The surface this nanobody covers on small ribosomal subunit protein uS9, from Synechococcus sp., is built from two stretches of the target chain. One runs from a helix through a loop to a strand, and the other is mostly helical. Together they offer a mix of hydrophobic, polar and acidic side chains.

Target sequence: MTQASSQRAVYWGTGRRKTAVARVRLVPGTGKIIINDRPGDQYLQYQEALLASVKGPLEILGLENSYDILVRAHGGGVHGQADAIKLGVARALCEVDPANRGPLKVEGYLKRDPRAVERKKYGLRKARKAPQYSKR

Starting nanobody: EVQLVESGGGLVQPGRSLTLSCAASGFTDRIKLMGWYRQAPGKQRELVAAILRGKTFYADSVKGRFTISRDNAKNSIYLQMNSLRPEDTALYYCAALLKGEPHHYWGQGTQVTVSS

Computed backbone of the complex, before any changes:
């Protein structure tokens, strides 16, 4: 109770990459990364590139030591999940301060994977009268 | 804790140039990002240009026309705006993000109006 009340600032973002989905929470903290209740470095198999990737959006804003990244991820492989987390972190940062969207967008952190392979079920049976449903 | 003062806005004709200035004072040694944002009537505030750790960022709509620069001795940034268009009309804000702080500091804004 006290922790949730005293922190109050929980910022959510969801990211997707191929079949991977990551629900990200940013909470005030010290830079910890927890994924599916495991330490983030362990979860990402101690791959420094993946760790750097998920921290990237915080690092370009200088917030890497101000928030903990708490993640529920499923689907895909570890690389897909890391990319999904990266997008989720970026989206959560836009909730922290809308002004963050600019730098994040320019650096490419708000681009999601082309939907060619992502969530085919969402796009495939969408009576995609393609031109009419804004695909164009 | 940081104060930002913009200047240089005004009314100009399309195709002309204008230079905006922003001076920072106060707790300036912690500033890691400084930049320019703009807000047109009825629209959300959007990034125009920024400097973060020596790297410059530009919105696609201004790339090639606007140049941001920094004078570290004066704790100031400048926005050189060339080839101005009516769609550049907006209230231009100076912004700063301090190391370890989650929210931007904002100036009061300076109006830029581009019309024939």
């Amino acid at each position: 109770m006290t922790q949730a009340s005293s922190q109050r600032a929980v910022y959510w973002g969801t990211g997707r990459r191929k079949t991977a989905v990551a629900r990200v929470r940013l909470v005030p903290g010290t830079g910890k990364i927890i994924i599916n209740d495991r330490p983030g470095d362990q979860y990402l198999q101690y791959q420094e590139a993946l760790l750097a990737s998920v921290k990237g959006p915080l690092e370009i804003l200088g917030l890497e030591n101000s928030y903990d990244i708490l993640v529920r991820a499923h689907g895909g492989g570890v690389h897909g999940q890391a990319d999904a987390i990266k997008l989720g972190v970026a989206r959560a940062l836009c909730e922290v301060d809308p002004a963050n969207r600019g730098p994040l967008k320019v650096e490419g952190y708000l681009k999601r994977d082309p939907r060619a392979v992502e969530r085919k079920k969402y796009g495939l049976r969408k009576a995609r009268k393609a031109p009419q449903y804004s695909k164009r | 804790e940081v104060q930002l003062v913009e200047s240089g806005g005004g009314l100009v004709q399309p195709g002309r140039s204008l230079t905006l200035s922003c001076a920072a004072s106060g707790f300036t040694d912690r500033i890691k990002l400084m930049g320019w944002y703009r807000q047109a009537p009825g629209k959300q505030r959007e990034l125009v240009a920024a400097i973060l750790r020596g790297k410059t960022f530009y919105a696609d709509s201004v790339k090639g026309r606007f140049t941001i620069s920094r004078d570290n001795a004066k704790n100031s940034i400048y926005l050189q705006m060339n080839s101005l268009r009516p769609e550049d009309t907006a209230l231009y804000y100076c912004a700063a993000l301090l190391k370890g702080e989650p929210h931007h500091y904002w100036g009061q804004g300076t109006q830029v109006t581009v019309s024939s």

Every structure and binding outcome here is a computer prediction, with nothing measured at the bench. Each trial mutates the best design so far, which we call the template. Residues are numbered sequentially along each chain, not by an antibody scheme.

In terms of predicted binding, is K32F an improvement or a regression over the starting design? An improvement. In CDR1, the binder's lysine rests against target L61 and G62, and phenylalanine keeps both contacts while also reaching I60. An aromatic ring plausibly suits this hydrophobic spot better than a charged side chain. K32F enters the template.

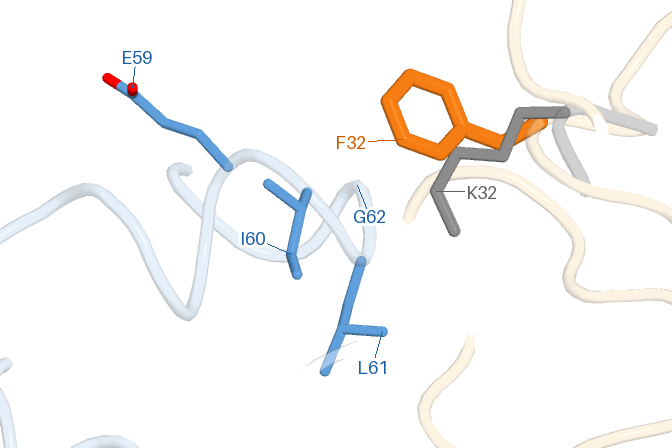
K32F beside target E59, I60, L61 and G62, with the old side chain gray, the new one orange and target residues blue. The close-ups each come from a single predicted structure, whose polar contacts are dashed; the text follows the consensus of the predictions, so the two can differ.

Is the target expected to be bound less tightly after K55R and P102V? Yes, less tightly. Arginine preserves the CDR2 salt bridge to target E107, while valine in CDR3 stays on target Y67 and adds V96. However, binder G100 loses its backbone hydrogen bonds to target G62 and S66, and binder H103 loses its bond to target V96. The rigid proline may have been holding CDR3 in shape, though neither mutation is tested alone. Both are dropped.

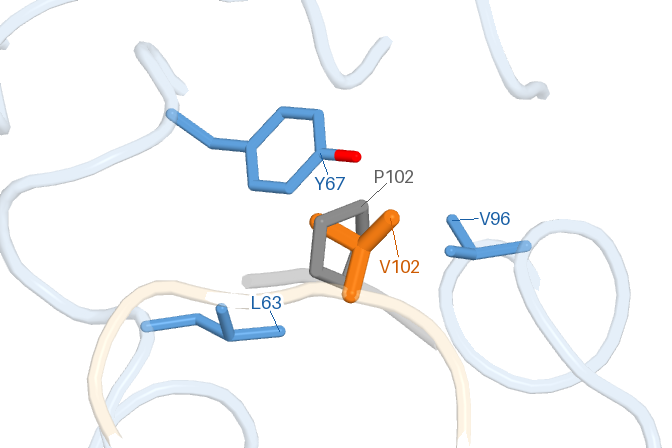
P102V with target L63, Y67 and V96.

What do F32K and H104W do to predicted affinity for the target? They reduce it. The restored lysine bonds to the backbone of target L61 but gives up I60. In CDR3, tryptophan trades histidine's hydrogen bonds with target D97 for one with N100, and binder G100 again loses its two backbone bonds. Undoing the first trial's gain could account for the drop, so the tryptophan's own effect is unclear. The template stays.

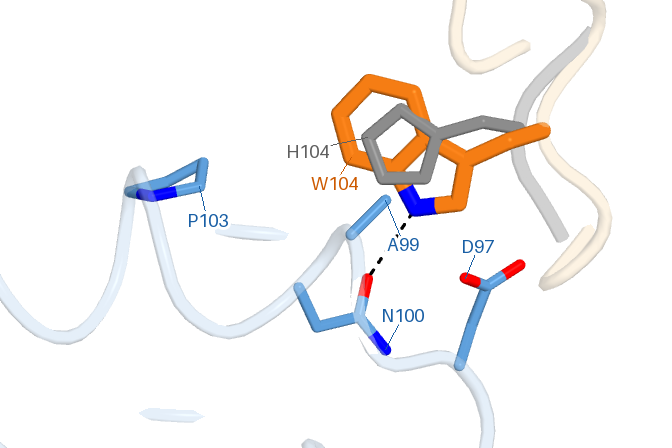
H104W with target D97, A99, N100 and P103.

Is the variant with Y58A, G100A and P102Q a step forward or back in modelled binding? A step back. Position 58 in CDR2 only grazes target V106 either way. Glutamine adds hydrogen bonds to target Y11 and Y67, but alanine at 100 loses those that glycine made to target G62 and S66. Glycine can adopt backbone shapes that alanine resists, which may matter in this part of CDR3. None of the three is kept.

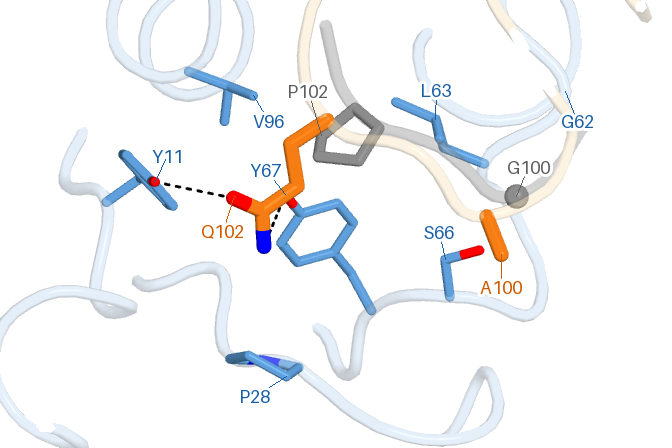
P102Q and G100A near target Y11, G62, S66, Y67 and V96.

Will predicted binding be weaker after L52W and L97Y? Yes, much weaker. These leucines, in CDR2 and CDR3, lie against target I60 and L61 respectively. With the larger rings the nanobody shifts: tryptophan meets target P103, V106 and E107, tyrosine bonds to target D97, and the binder's framework Y37 loses its hold on target A99. One or both rings may be too bulky for the original fit. The template keeps its leucines.

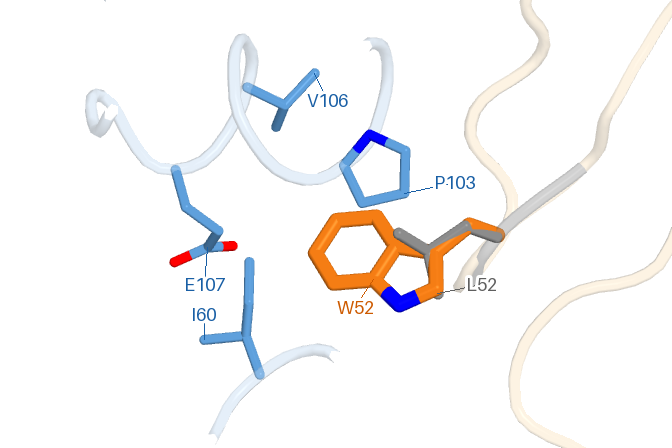
L52W with target I60, P103, V106 and E107, the old binder laid onto the new pose.

What happens to computed affinity with L33I and H104W? It rises sharply. Leucine 33 in CDR1 has no stable contact, whereas isoleucine touches target L61 and P103, spanning both stretches of the site. Tryptophan again gives up histidine's bonds to target D97, lying against D97, A99 and P103 and bonding to N100. The added hydrophobic contact seems to outweigh the losses, which include binder K55's salt bridge. Both mutations enter the template and share the credit.

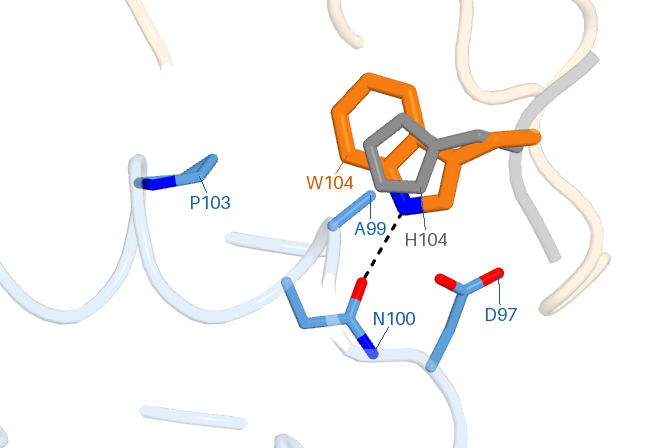
H104W among target D97, A99, N100 and P103.

For predicted binding, do F32K, K55R and W104H amount to an improvement or a regression? A large regression. Lysine at 32 keeps only target G62, and arginine at 55 merely brushes target E107. Histidine recovers its bonds to target D97, but binder positions 104, 33 and 47 all lose contact with target P103. The regained hydrogen bonds apparently cannot replace so much nonpolar contact, and the template stands.

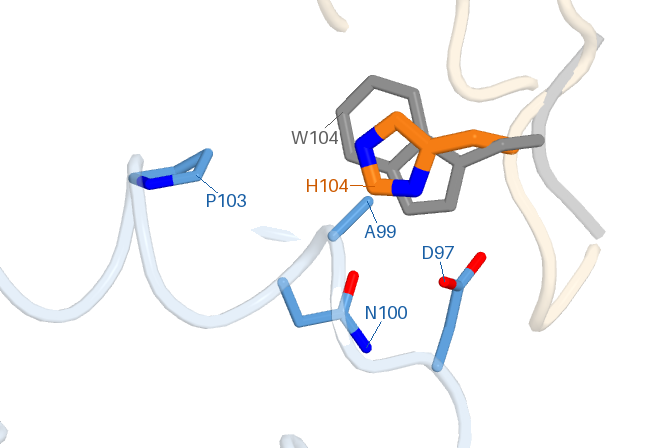
W104H with target D97, A99, N100 and P103.

Should we expect a looser hold on the target after F57Y, Y58I and L97E? Yes, far looser. In the template, F57 of CDR2 sits on target V106 and E107, binder Y58 hardly participates, and binder L97 meets target L61. The variant cannot be placed reliably, so its contacts offer no explanation. Putting a charge against a hydrophobic leucine is a reasonable suspect, but all three mutations are discarded together.

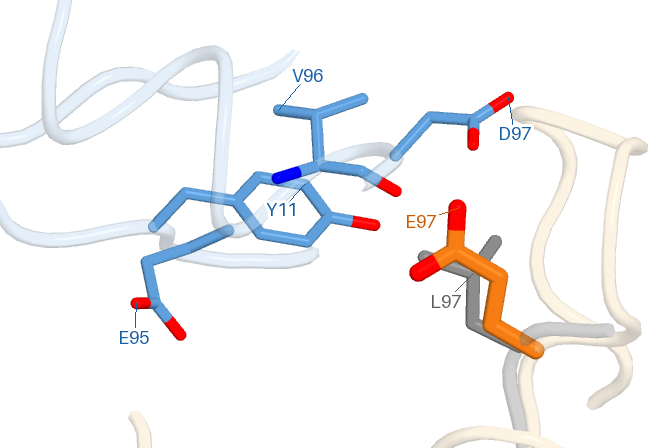
L97E with target Y11, E95, V96 and D97, the old binder laid onto the new pose.

What do F32K and M34I do to modelled affinity? They leave it about the same. This time lysine covers target I60, L61 and G62, as phenylalanine does, and adds a hydrogen bond to the backbone of E59. Position 34, also in CDR1, makes no lasting contact before or after. Covering this patch may therefore matter more than having a ring, although a contribution from M34I cannot be excluded. The template is unchanged.

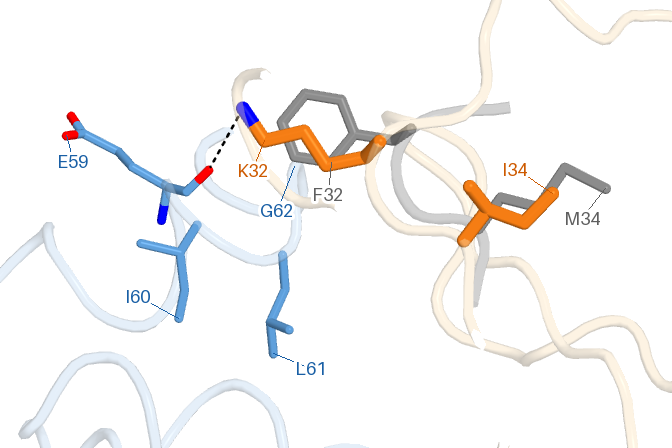
F32K and M34I with target E59, I60, L61 and G62.

Is L97F a gain or a loss for predicted binding? A large loss. Phenylalanine still reaches target L61 from CDR3, but the nanobody shifts, and binder F32 and I33 both lose that same residue. Since this mutation comes alone, it shows that being hydrophobic is not enough at 97. The ring probably takes up too much room, and leucine stays.

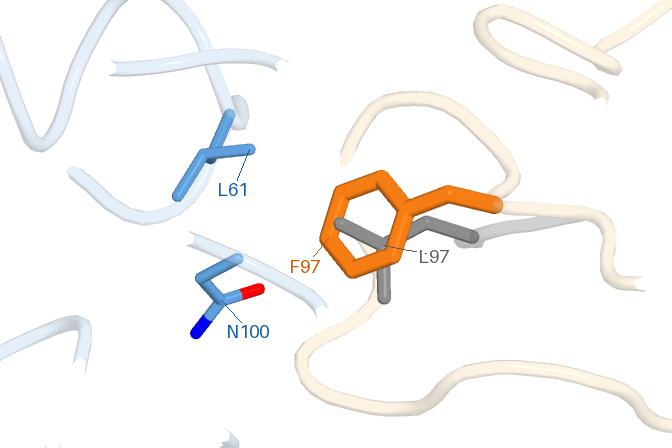
L97F with target L61 and N100.

Is the target predicted to be bound less tightly after L97I? Yes, slightly less. Isoleucine only skims target L61 and N100, where leucine sits firmly against L61, and binder F32 slips off target I60. The two side chains are the same size but branch at different points, so shape appears to count as well. The template retains L97.

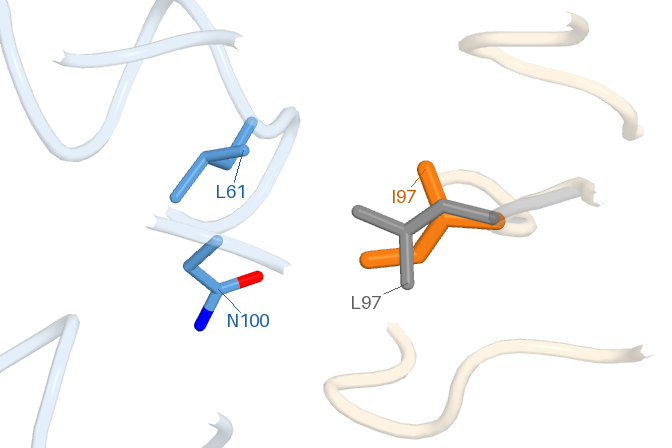
L97I with target L61 and N100.

How does expected affinity respond to F32W, I33W and W104L? It falls steeply. Between them, the original residues cover target I60, L61, G62, D97, A99 and P103. No trustworthy arrangement emerges for the variant, so there are no new contacts to compare. Two adjacent tryptophans may crowd CDR1, while leucine at 104 lacks tryptophan's broad face and hydrogen bond donor. None is carried forward.

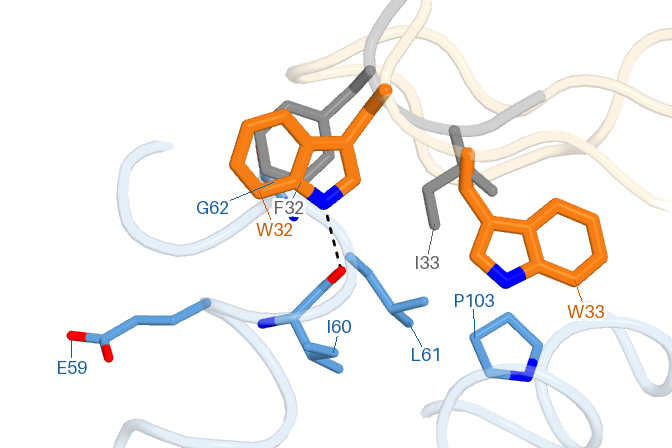
F32W and I33W with target E59, I60, L61, G62 and P103.

In computed binding, is E101R an improvement or a regression over the template? Neither; it performs on par. This CDR3 glutamate just brushes target L63, and arginine makes similarly faint contact with target M1 and L63. Reversing the charge probably matters little because the side chain is at the fringe of the interface. The template keeps E101.

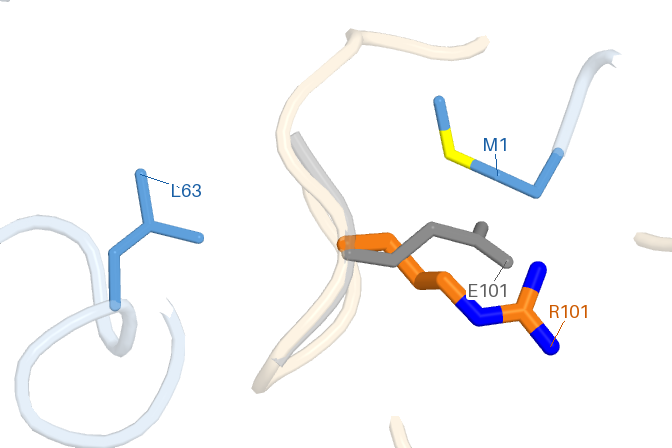
E101R with target M1 and L63.

Will the modelled hold on the target be looser after R53K, F57L and K99Y? No, tighter. In CDR3, lysine 99 touches only target G62, while tyrosine also lies against E64 and hydrogen bonds to E64 and N65. In CDR2, leucine 57 keeps target V106 and E107 and adds P103, and position 53 loses a faint contact with target E59. Binder K55 also regains its salt bridge. The new bonds and hydrophobic contact are plausible contributors, but cannot be separated. All three mutations are kept.

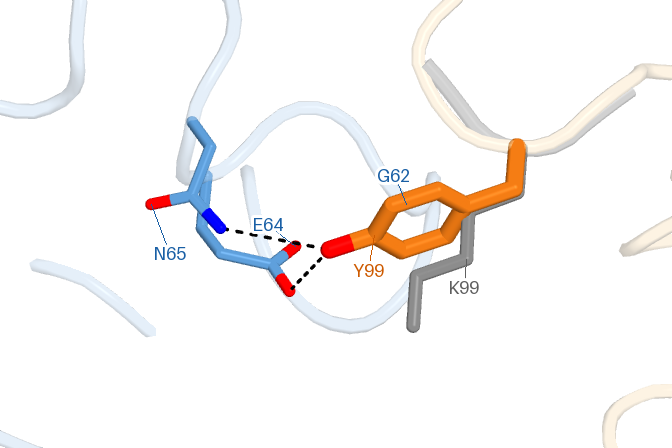
K99Y with target G62, E64 and N65.

This last template is the best design overall, carrying K32F, L33I, R53K, F57L, K99Y and H104W. It is predicted to bind far better than the starting nanobody, with a confidently modelled interface.

Final sequence: EVQLVESGGGLVQPGRSLTLSCAASGFTDRIFIMGWYRQAPGKQRELVAAILKGKTLYADSVKGRFTISRDNAKNSIYLQMNSLRPEDTALYYCAALLYGEPHWYWGQGTQVTVSS

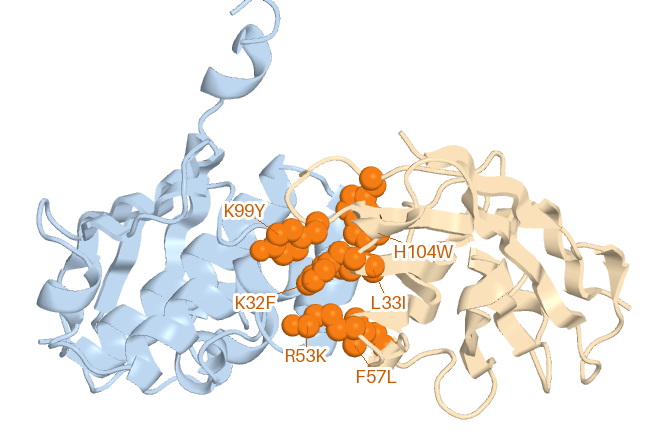
The whole final complex, with the target pale blue, the binder pale orange and side chains that differ from the start as orange spheres.

The predictions favor a binder that covers the target's I60 and L61 with well-fitted hydrophobic side chains: phenylalanine at 32, isoleucine at 33, and leucines at 52 and 97. Single mutations support the choices at 32 and 97, though lysine at 32 performs on par in one later combination. On the target's other stretch, from D97 to E107, the favored design uses a broad tryptophan at 104, leucine at 57 and a salt bridge from K55, backed by its framework residues Y37, L47 and W106.

Along the target loop from G62 to S66, the predictions favor hydrogen bonds, supplied by binder Y99 and the backbone of G100, with P102 probably steadying CDR3. The clearest thing to avoid is an aromatic ring at binder position 97. With less certainty, because these mutations come in groups, the predictions also argue against a charge at 97, tryptophan at 32, 33 or 52, and replacing the glycine at 100 or the proline at 102.